# Minibinder substitutions against a STAS domain-containing protein

The target was a STAS domain-containing protein from Streptosporangiaceae.

Target sequence: MIVITSRETGRGTTEIAVRGDLDSVAAGELRRVLLGAGPAAVELDLSQVEFLDCAGARTLLWADGHLRAMNGTLTVVRPSRLVMRMLRLVEFDRYLSIEKVVGAGSPAPGD

Starting binder sequence: NYFSSKEKFKYFDRINYYLMKIYKKLSKKLSEEEREILTIIYEIIMKILKEYFKDYFDPDFLQ

Computed backbone of the complex, before any changes:
Amino acid sequence: MIVITSRETGRGTTEIAVRGDLDSVAAGELRRVLLGAGPAAVELDLSQVEFLDCAGARTLLWADGHLRAMNGTLTVVRPSRLVMRMLRLVEFDRYLSIEKVVGAGSPAPGD
Amino acid sequence: NYFSSKEKFKYFDRINYYLMKIYKKLSKKLSEEEREILTIIYEIIMKILKEYFKDYFDPDFLQ
């Protein structure tokens, strides 16, 4: 079961968290959430995403373009090692703003 | 050519969904070392499929 939550921060950003697998079903839900949001600086928290498939990856890239078109931004935060491997595999990591893990345990060496 | 781009992308989404299900089912039974090998195999399969479905990964076809 996919779970998506959204909240406004005191910093003027919107935090969206995804839990479960980011697949074609979750991609539809995430797209719906983002279409309902105004122009914003969005932090997309993937720390509870267990797996990212190709449809999920396409949706992240779509989300980036969608927000940029509205003068907003997308920052992917706390992607797991497996999620990062999938993003690199499909070569979408070069288009996305991905924040390195800070204070979340065992950070990897540089990429 | 019977398949539109949208239909080809839906077909590829279905392939990806089943590959993910197989990966997750097998990975539950595996040690960390075995899971790494499974992940490498999955990556090889996806690299091959990516060559046959290039438009799917083209930013210009994101809709």
């Amino acid at each position: 079961m996919i779970v998506i939550t959204s909240r406004e921060t005191g910093r003027g950003t919107t935090e969206i968290a995804v839990r479960g697998d980011l697949d074609s079903v979750a991609a539809g839900e995430l797209r719906r959430v983002l279409l309902g949001a105004g122009p914003a600086a969005v932090e997309l928290d993937l720390s509870q995403v267990e797996f990212l498939d190709c449809a999920g990856a396409r949706t992240l890239l779509w989300a980036d373009g969608h927000l940029r078109a509205m003068n907003g931004t997308l920052t992917v935060v706390r992607p797991s090692r497996l999620v990062m491997r999938m993003l690199r595999l499909v070569e979408f990591d070069r288009y996305l703003s991905i924040e390195k893990v800070v204070g979340a345990g065992s950070p990897a060496p540089g990429d | 050519n019977y398949f539109s781009s949208k239909e080809k992308f839906k077909y590829f989404d279905r392939i990806n969904y089943y590959l993910m299900k197989i990966y997750k089912k097998l990975s539950k039974k595996l040690s960390e070392e075995e899971r790494e090998i499974l992940t490498i195999i999955y990556e090889i399969i996806m690299k091959i499929l990516k060559e046959y479905f290039k438009d799917y990964f083209d930013p210009d076809f994101l809709q």

All structures and binding outcomes described here were computed rather than measured.

## 1. K24W, E43D and P59S

Predicted binding for the K24W, E43D and P59S candidate was far weaker than for the starting design. In that design, K24 formed salt bridges with target D21 and E50, E43 paired with target R85 and touched L89, and P59 rested against target L61 and Y95. The candidate could not be placed reliably on the target, and the loss could not be assigned to any one substitution.

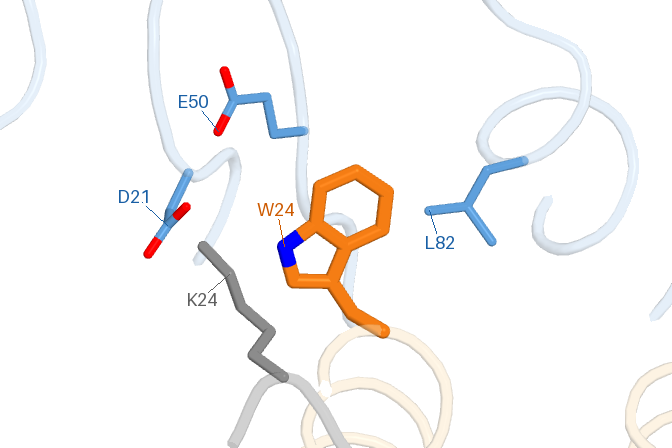
Binder substitution K24W near target D21, E50 and L82, with the old side chain in gray, the new one in orange and target residues in blue. Here and below, any dashes link polar atoms that lie close in one sampled model; the text goes by what most predictions agree on, which may be fewer bonds.

## 2. I40E

With I40E, the starting design was expected to remain the better binder. Isoleucine and glutamate both only grazed target R85 from helix 2, so the added negative charge yielded no salt bridge. The contacts did not explain the decline.

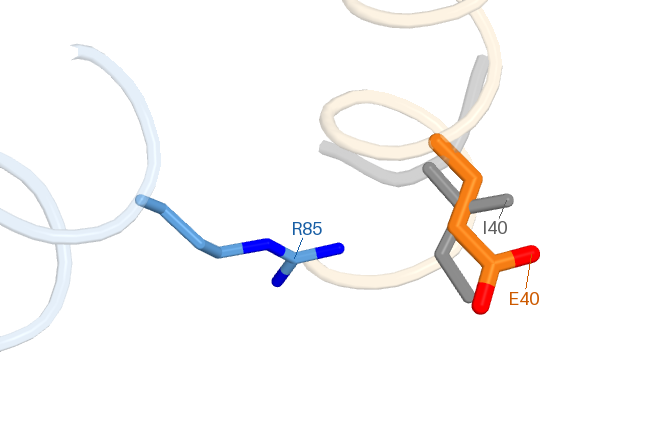
Binder substitution I40E beside target R85.

## 3. Y23F

Given Y23F, the model expected diminished binding. Y23, in helix 1, had lain against target F51, whereas phenylalanine held no lasting contact. Binder Y17, M20 and K24 gained contacts with target D23, D53 and F51, respectively, which apparently did not compensate.

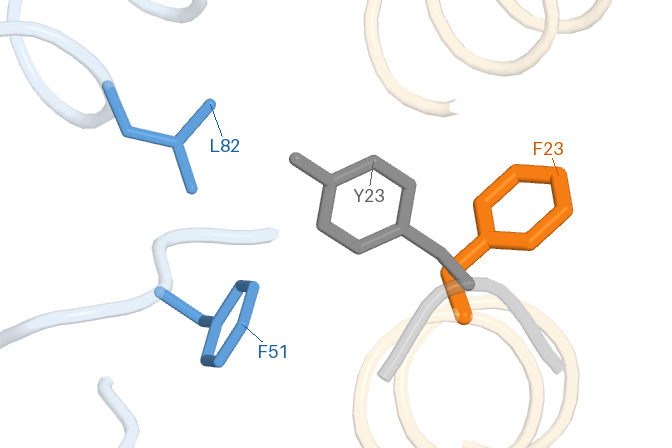
Binder substitution Y23F with target F51 and L82.

## 4. K50A

The model indicated that K50A greatly weakened the interface. The lysine, in helix 2, had laid its aliphatic stem against target V90 and paired its charge with target E91. Alanine is too short and uncharged to do either, which probably explained why no reliable binding mode emerged.

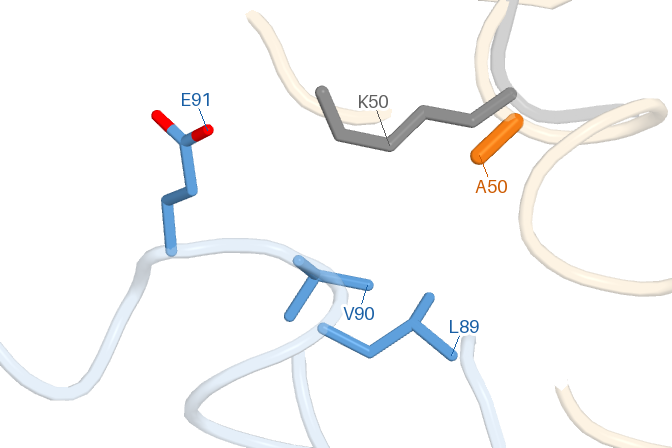
Binder substitution K50A near target L89, V90 and E91.

## 5. F9M and K47Q

Binding of the F9M and K47Q candidate was predicted to be much weaker than that of the starting design. F9 in helix 1 had contacted target R58, and K47 in helix 2 had contacted target L89. The modelled complex was too uncertain to show what either replacement did.

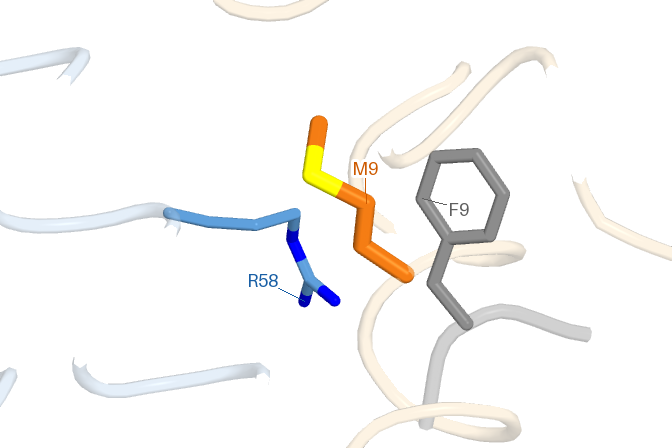
Binder substitution F9M beside target R58.

## 6. M20S

With M20S, the starting design was predicted to be outperformed. Methionine had extended from helix 1 across target D21, D23 and F51. Serine kept the F51 contact and hydrogen-bonded to target D53, as binder N16 now also did. Binder K24 exchanged its salt bridge with target E50 for one with D23 and reached F51.

A small hydroxyl side chain probably suited this acidic patch better than a long nonpolar one, even though binder Y42 lost target F51 and Y56 lost its hydrogen bond to the target A55 backbone. M20S was carried forward.

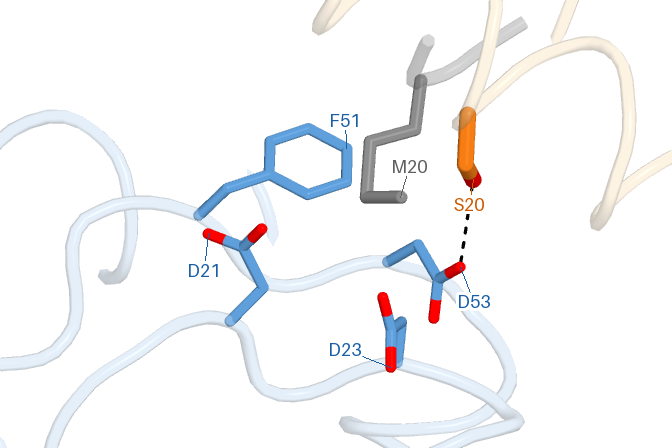
Binder substitution M20S among target D21, D23, F51 and D53.

## 7. Y23F with S20 in place

Given Y23F on the new background, the model expected poorer binding than for the best design so far. Phenylalanine retained the contact with target F51, while binder E43 lost its close packing with target R85. The contacts revealed no direct role for the missing hydroxyl.

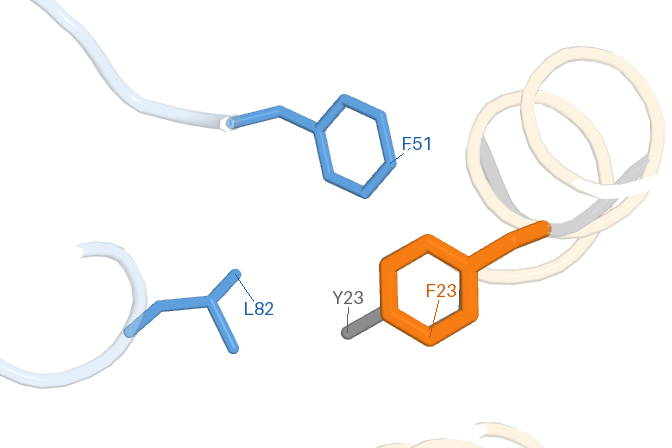
Binder substitution Y23F near target F51 and L82.

## 8. Y23W

According to the model, Y23W weakened the interface severely. Tryptophan still met target F51, and binder N16 gained a hydrogen bond to the target C54 backbone, but binder E43 again fitted less closely against target R85. The larger ring may have been hard to accommodate, although the contacts did not account for so large a loss.

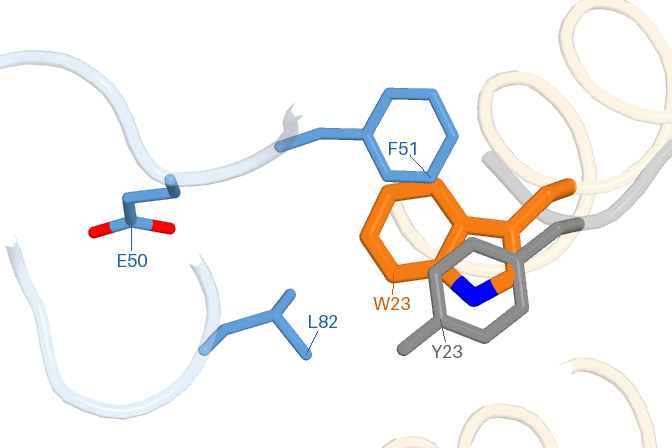
Binder substitution Y23W with target E50, F51 and L82.

## 9. Y23F and K50I

Predicted binding for the Y23F and K50I candidate was lower than for the best design so far. F23 stayed against target F51, which binder Y42 also regained, while binder E43 lost its packing with target R85. I50 covered target L89 and V90 but could not form the salt bridge to E91. Unlike the alanine candidate, this one kept a defined binding mode, suggesting that nonpolar bulk supplied part of the lysine's role. Y23F alone had also been unfavorable, so the cost of K50I remained unclear.

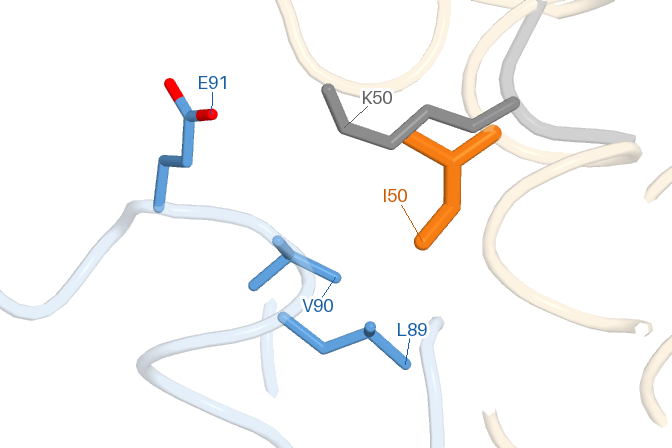
Binder substitution K50I near target L89, V90 and E91.

## 10. T39V and I40P

With T39V and I40P, the best design so far was expected to stay ahead in binding. V39 touched target L82 instead of R85, and P40 lost the marginal R85 contact of isoleucine. Binder E36 also lost its salt bridge to that arginine, and E43 its packing against it. Proline lacks the backbone amide hydrogen that a helix uses, and may have distorted this stretch of helix 2.

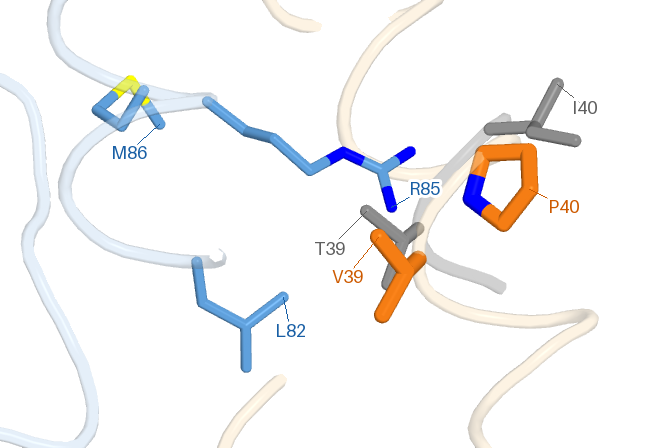
Binder substitutions T39V and I40P near target L82, R85 and M86.

## 11. F12L, E43N and K50M

Given F12L, E43N and K50M, the model expected sharply diminished binding. Binder F12 had contacted target C54, while E43 and K50 had formed salt bridges with target R85 and E91. Neutral replacements could preserve neither charge pair, a plausible reason why the candidate found no dependable placement, though the individual effects were not separated.

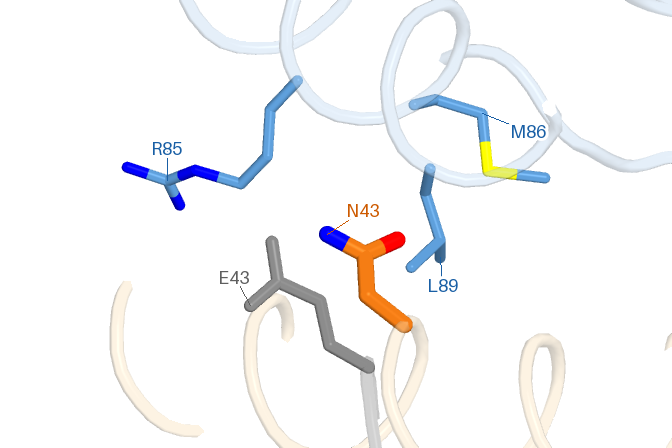
Binder substitution E43N near target R85, M86 and L89.

## 12. T39W, P59R and L62D

The model indicated that T39W, P59R and L62D together weakened the interface. W39 spread across target L82, R85 and L89, but binder E43 lost its salt bridge and packing with R85. In the binder's C-terminal loop, R59 kept target Y95, lost L61 and paired with D64, while approaching the like-charged R68. D62 only brushed target R58, where leucine had fitted against both R58 and L61. The new contacts apparently did not offset the lost charge pair and nonpolar packing.

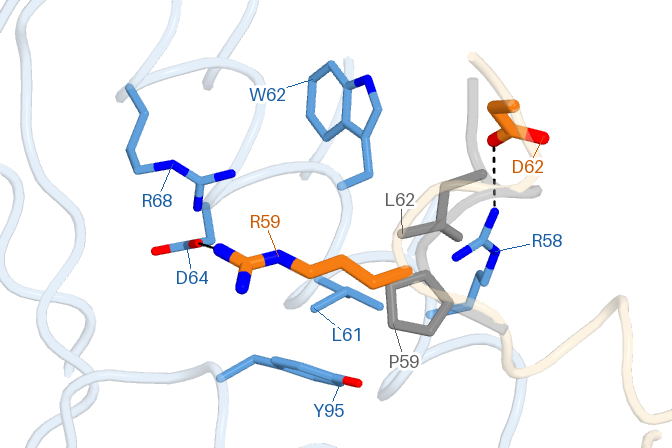
Binder substitutions P59R and L62D with target R58, L61, W62, D64, R68 and Y95.

## 13. F9I and F61N

Predicted binding for the F9I and F61N candidate was stronger than for the best design so far. Binder position 9 by now only skimmed target R58, with either side chain. F61 no longer held a stable contact, whereas N61 hydrogen-bonded to R58 through its backbone. Binder L62 also reached target W62, although E43 lost its packing with target R85. A better-seated loop was a plausible explanation, but neither substitution was tested alone. Both were carried forward.

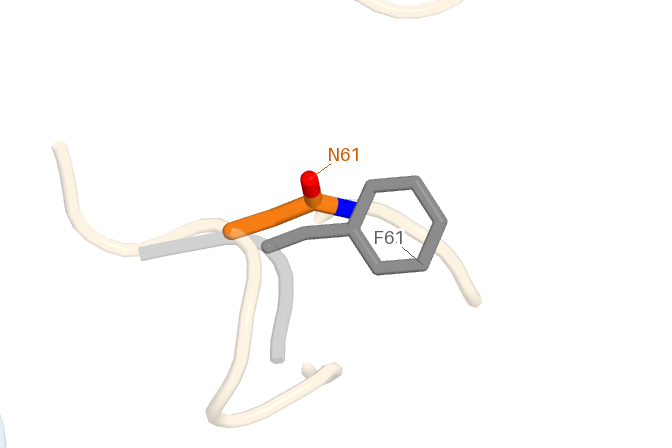
Binder substitution F61N, with no target residue near enough to be drawn.

## 14. Y23L and Y56Q

With Y23L and Y56Q, the best design so far was predicted to remain by far the better binder. Y23 had met target F51, while Y56 in the loop had lain against target C54 and R58 and hydrogen-bonded to R58 through its backbone. Removing both aromatic rings probably stripped packing from two parts of the interface, and no trustworthy complex was obtained.

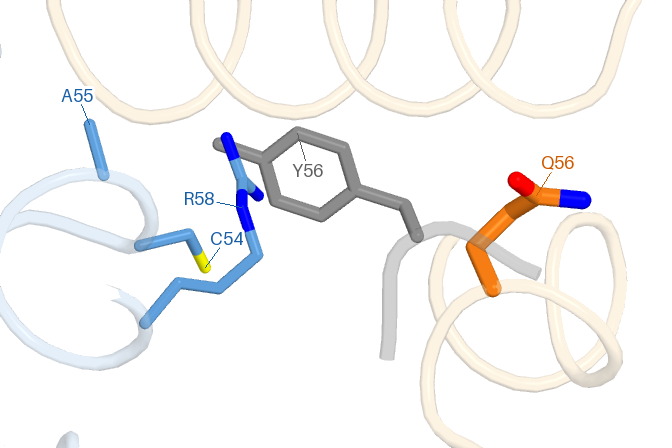
Binder substitution Y56Q near target C54, A55 and R58.

## 15. E36K, K47R and L62K

Given E36K, K47R and L62K, the model expected reduced binding. The charge reversal at binder position 36 removed a salt bridge with target R85, while R47 preserved the contact with target L89. K62 kept target L61 but lost R58 and W62, and lay near the positive R68. Elsewhere, binder N16 and K24 gained contacts, while T39, M46 and P59 lost some. Placing lysines near target arginines was probably unfavorable.

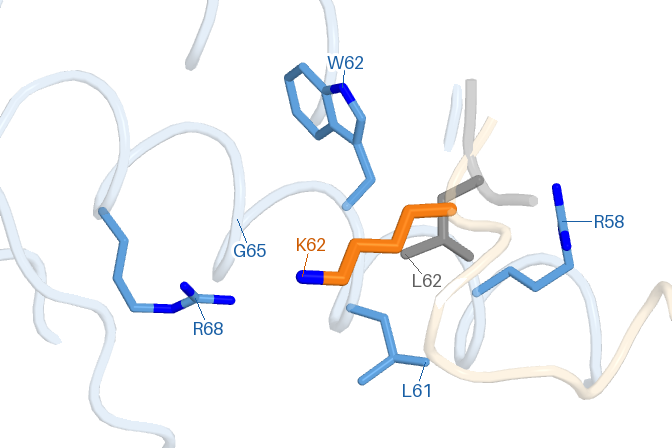
Binder substitution L62K with target R58, L61, W62, G65 and R68.

## 16. Y23F, M46V and F53Y

According to the model, Y23F, M46V and F53Y together strengthened the interface. F23 retained target F51, V46 in helix 2 kept methionine's contacts with target C54 and L89, and loop position 53 remained without a persistent contact. Binder N16 gained a hydrogen bond to the target C54 backbone and Y42 regained target F51, while T39 lost target R85.

The compact valine may have let the helices settle differently, but its effect was not isolated. Because Y23F alone had been unfavorable, the gain appeared to depend on the accompanying substitutions. All three were carried forward.

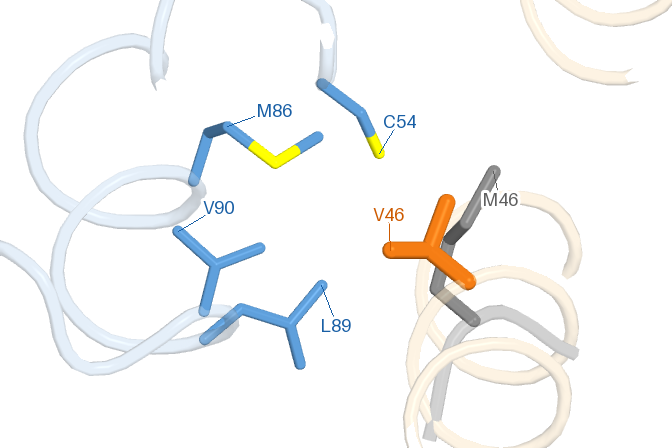
Binder substitution M46V among target C54, M86, L89 and V90.

## 17. D55Y and Y56R

Binding of the D55Y and Y56R candidate was predicted to fall far below that of the best design so far. Y55 hydrogen-bonded to target R58, which aspartate had scarcely reached, but R56 kept none of tyrosine's contacts with target C54 and R58. The binder shifted: D13 paired with target R58 and Y42 engaged target D53 and C54, while N16 lost its hydrogen bonds to those two residues and S20 left target F51. Replacing an aromatic ring with a positive charge near R58 may have unseated the loop.

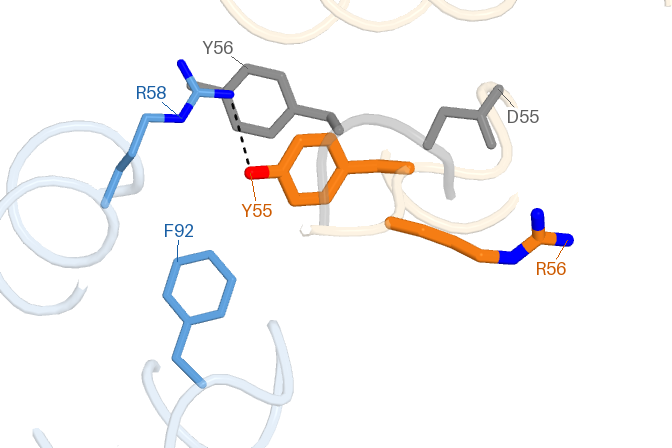
Binder substitutions Y56R and D55Y near target R58 and F92, with the old binder overlaid on the new pose.

## 18. S31G

With S31G, the best design so far was expected to be roughly matched as a binder. Neither serine nor glycine at this loop position made sustained contact with the target, consistent with the neutral result. The substitution was not retained.

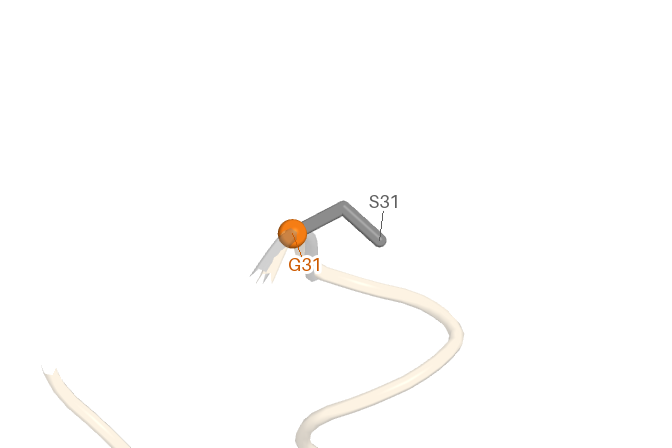
Binder substitution S31G, with no target residue within drawing range.

## Final design and target preferences

Candidate 16 was the best overall, carrying F9I, M20S, Y23F, M46V, F53Y and F61N. Its interface was modelled with confidence, and its predicted binding was far stronger than that of the starting design.

Final binder sequence: NYFSSKEKIKYFDRINYYLSKIFKKLSKKLSEEEREILTIIYEIIVKILKEYYKDYFDPDNLQ

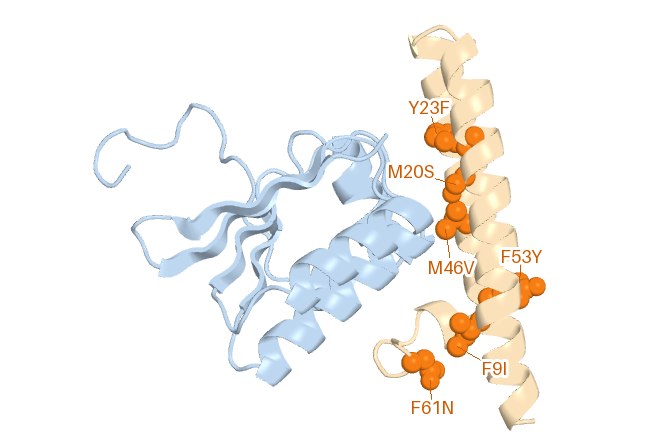
The final complex, with the target in pale blue, the binder in pale orange and side chains that differ from the start as orange spheres.

At the target's acidic patch, the predictions favored polar partners from helix 1: binder N16 and a small S20 hydrogen-bonding to target D53, and K24 pairing with target D21 and D23. Target F51 was flanked by binder F23 and Y42. Tyrosine also served at position 23, where phenylalanine was favored only in combination and tryptophan was strongly disfavored.

Along helix 2, the favored designs set acidic E36 and E43 against target R85, V46 and the stem of K47 against target L89, and a long, positive K50 against target V90 and E91. Target C54 was surrounded by binder F12, N16, V46, Y56 and F57. In the loop, aromatic Y56 and F57 and nonpolar P59 and L62 covered target R58, L61, W62, V90, F92 and Y95.

The predictions disfavored truncating binder K50 and making position 40 acidic. On less direct evidence from combined substitutions, they also disfavored removing the charges facing target R85, putting proline into helix 2, replacing Y56, and placing charged residues at binder positions 59 and 62.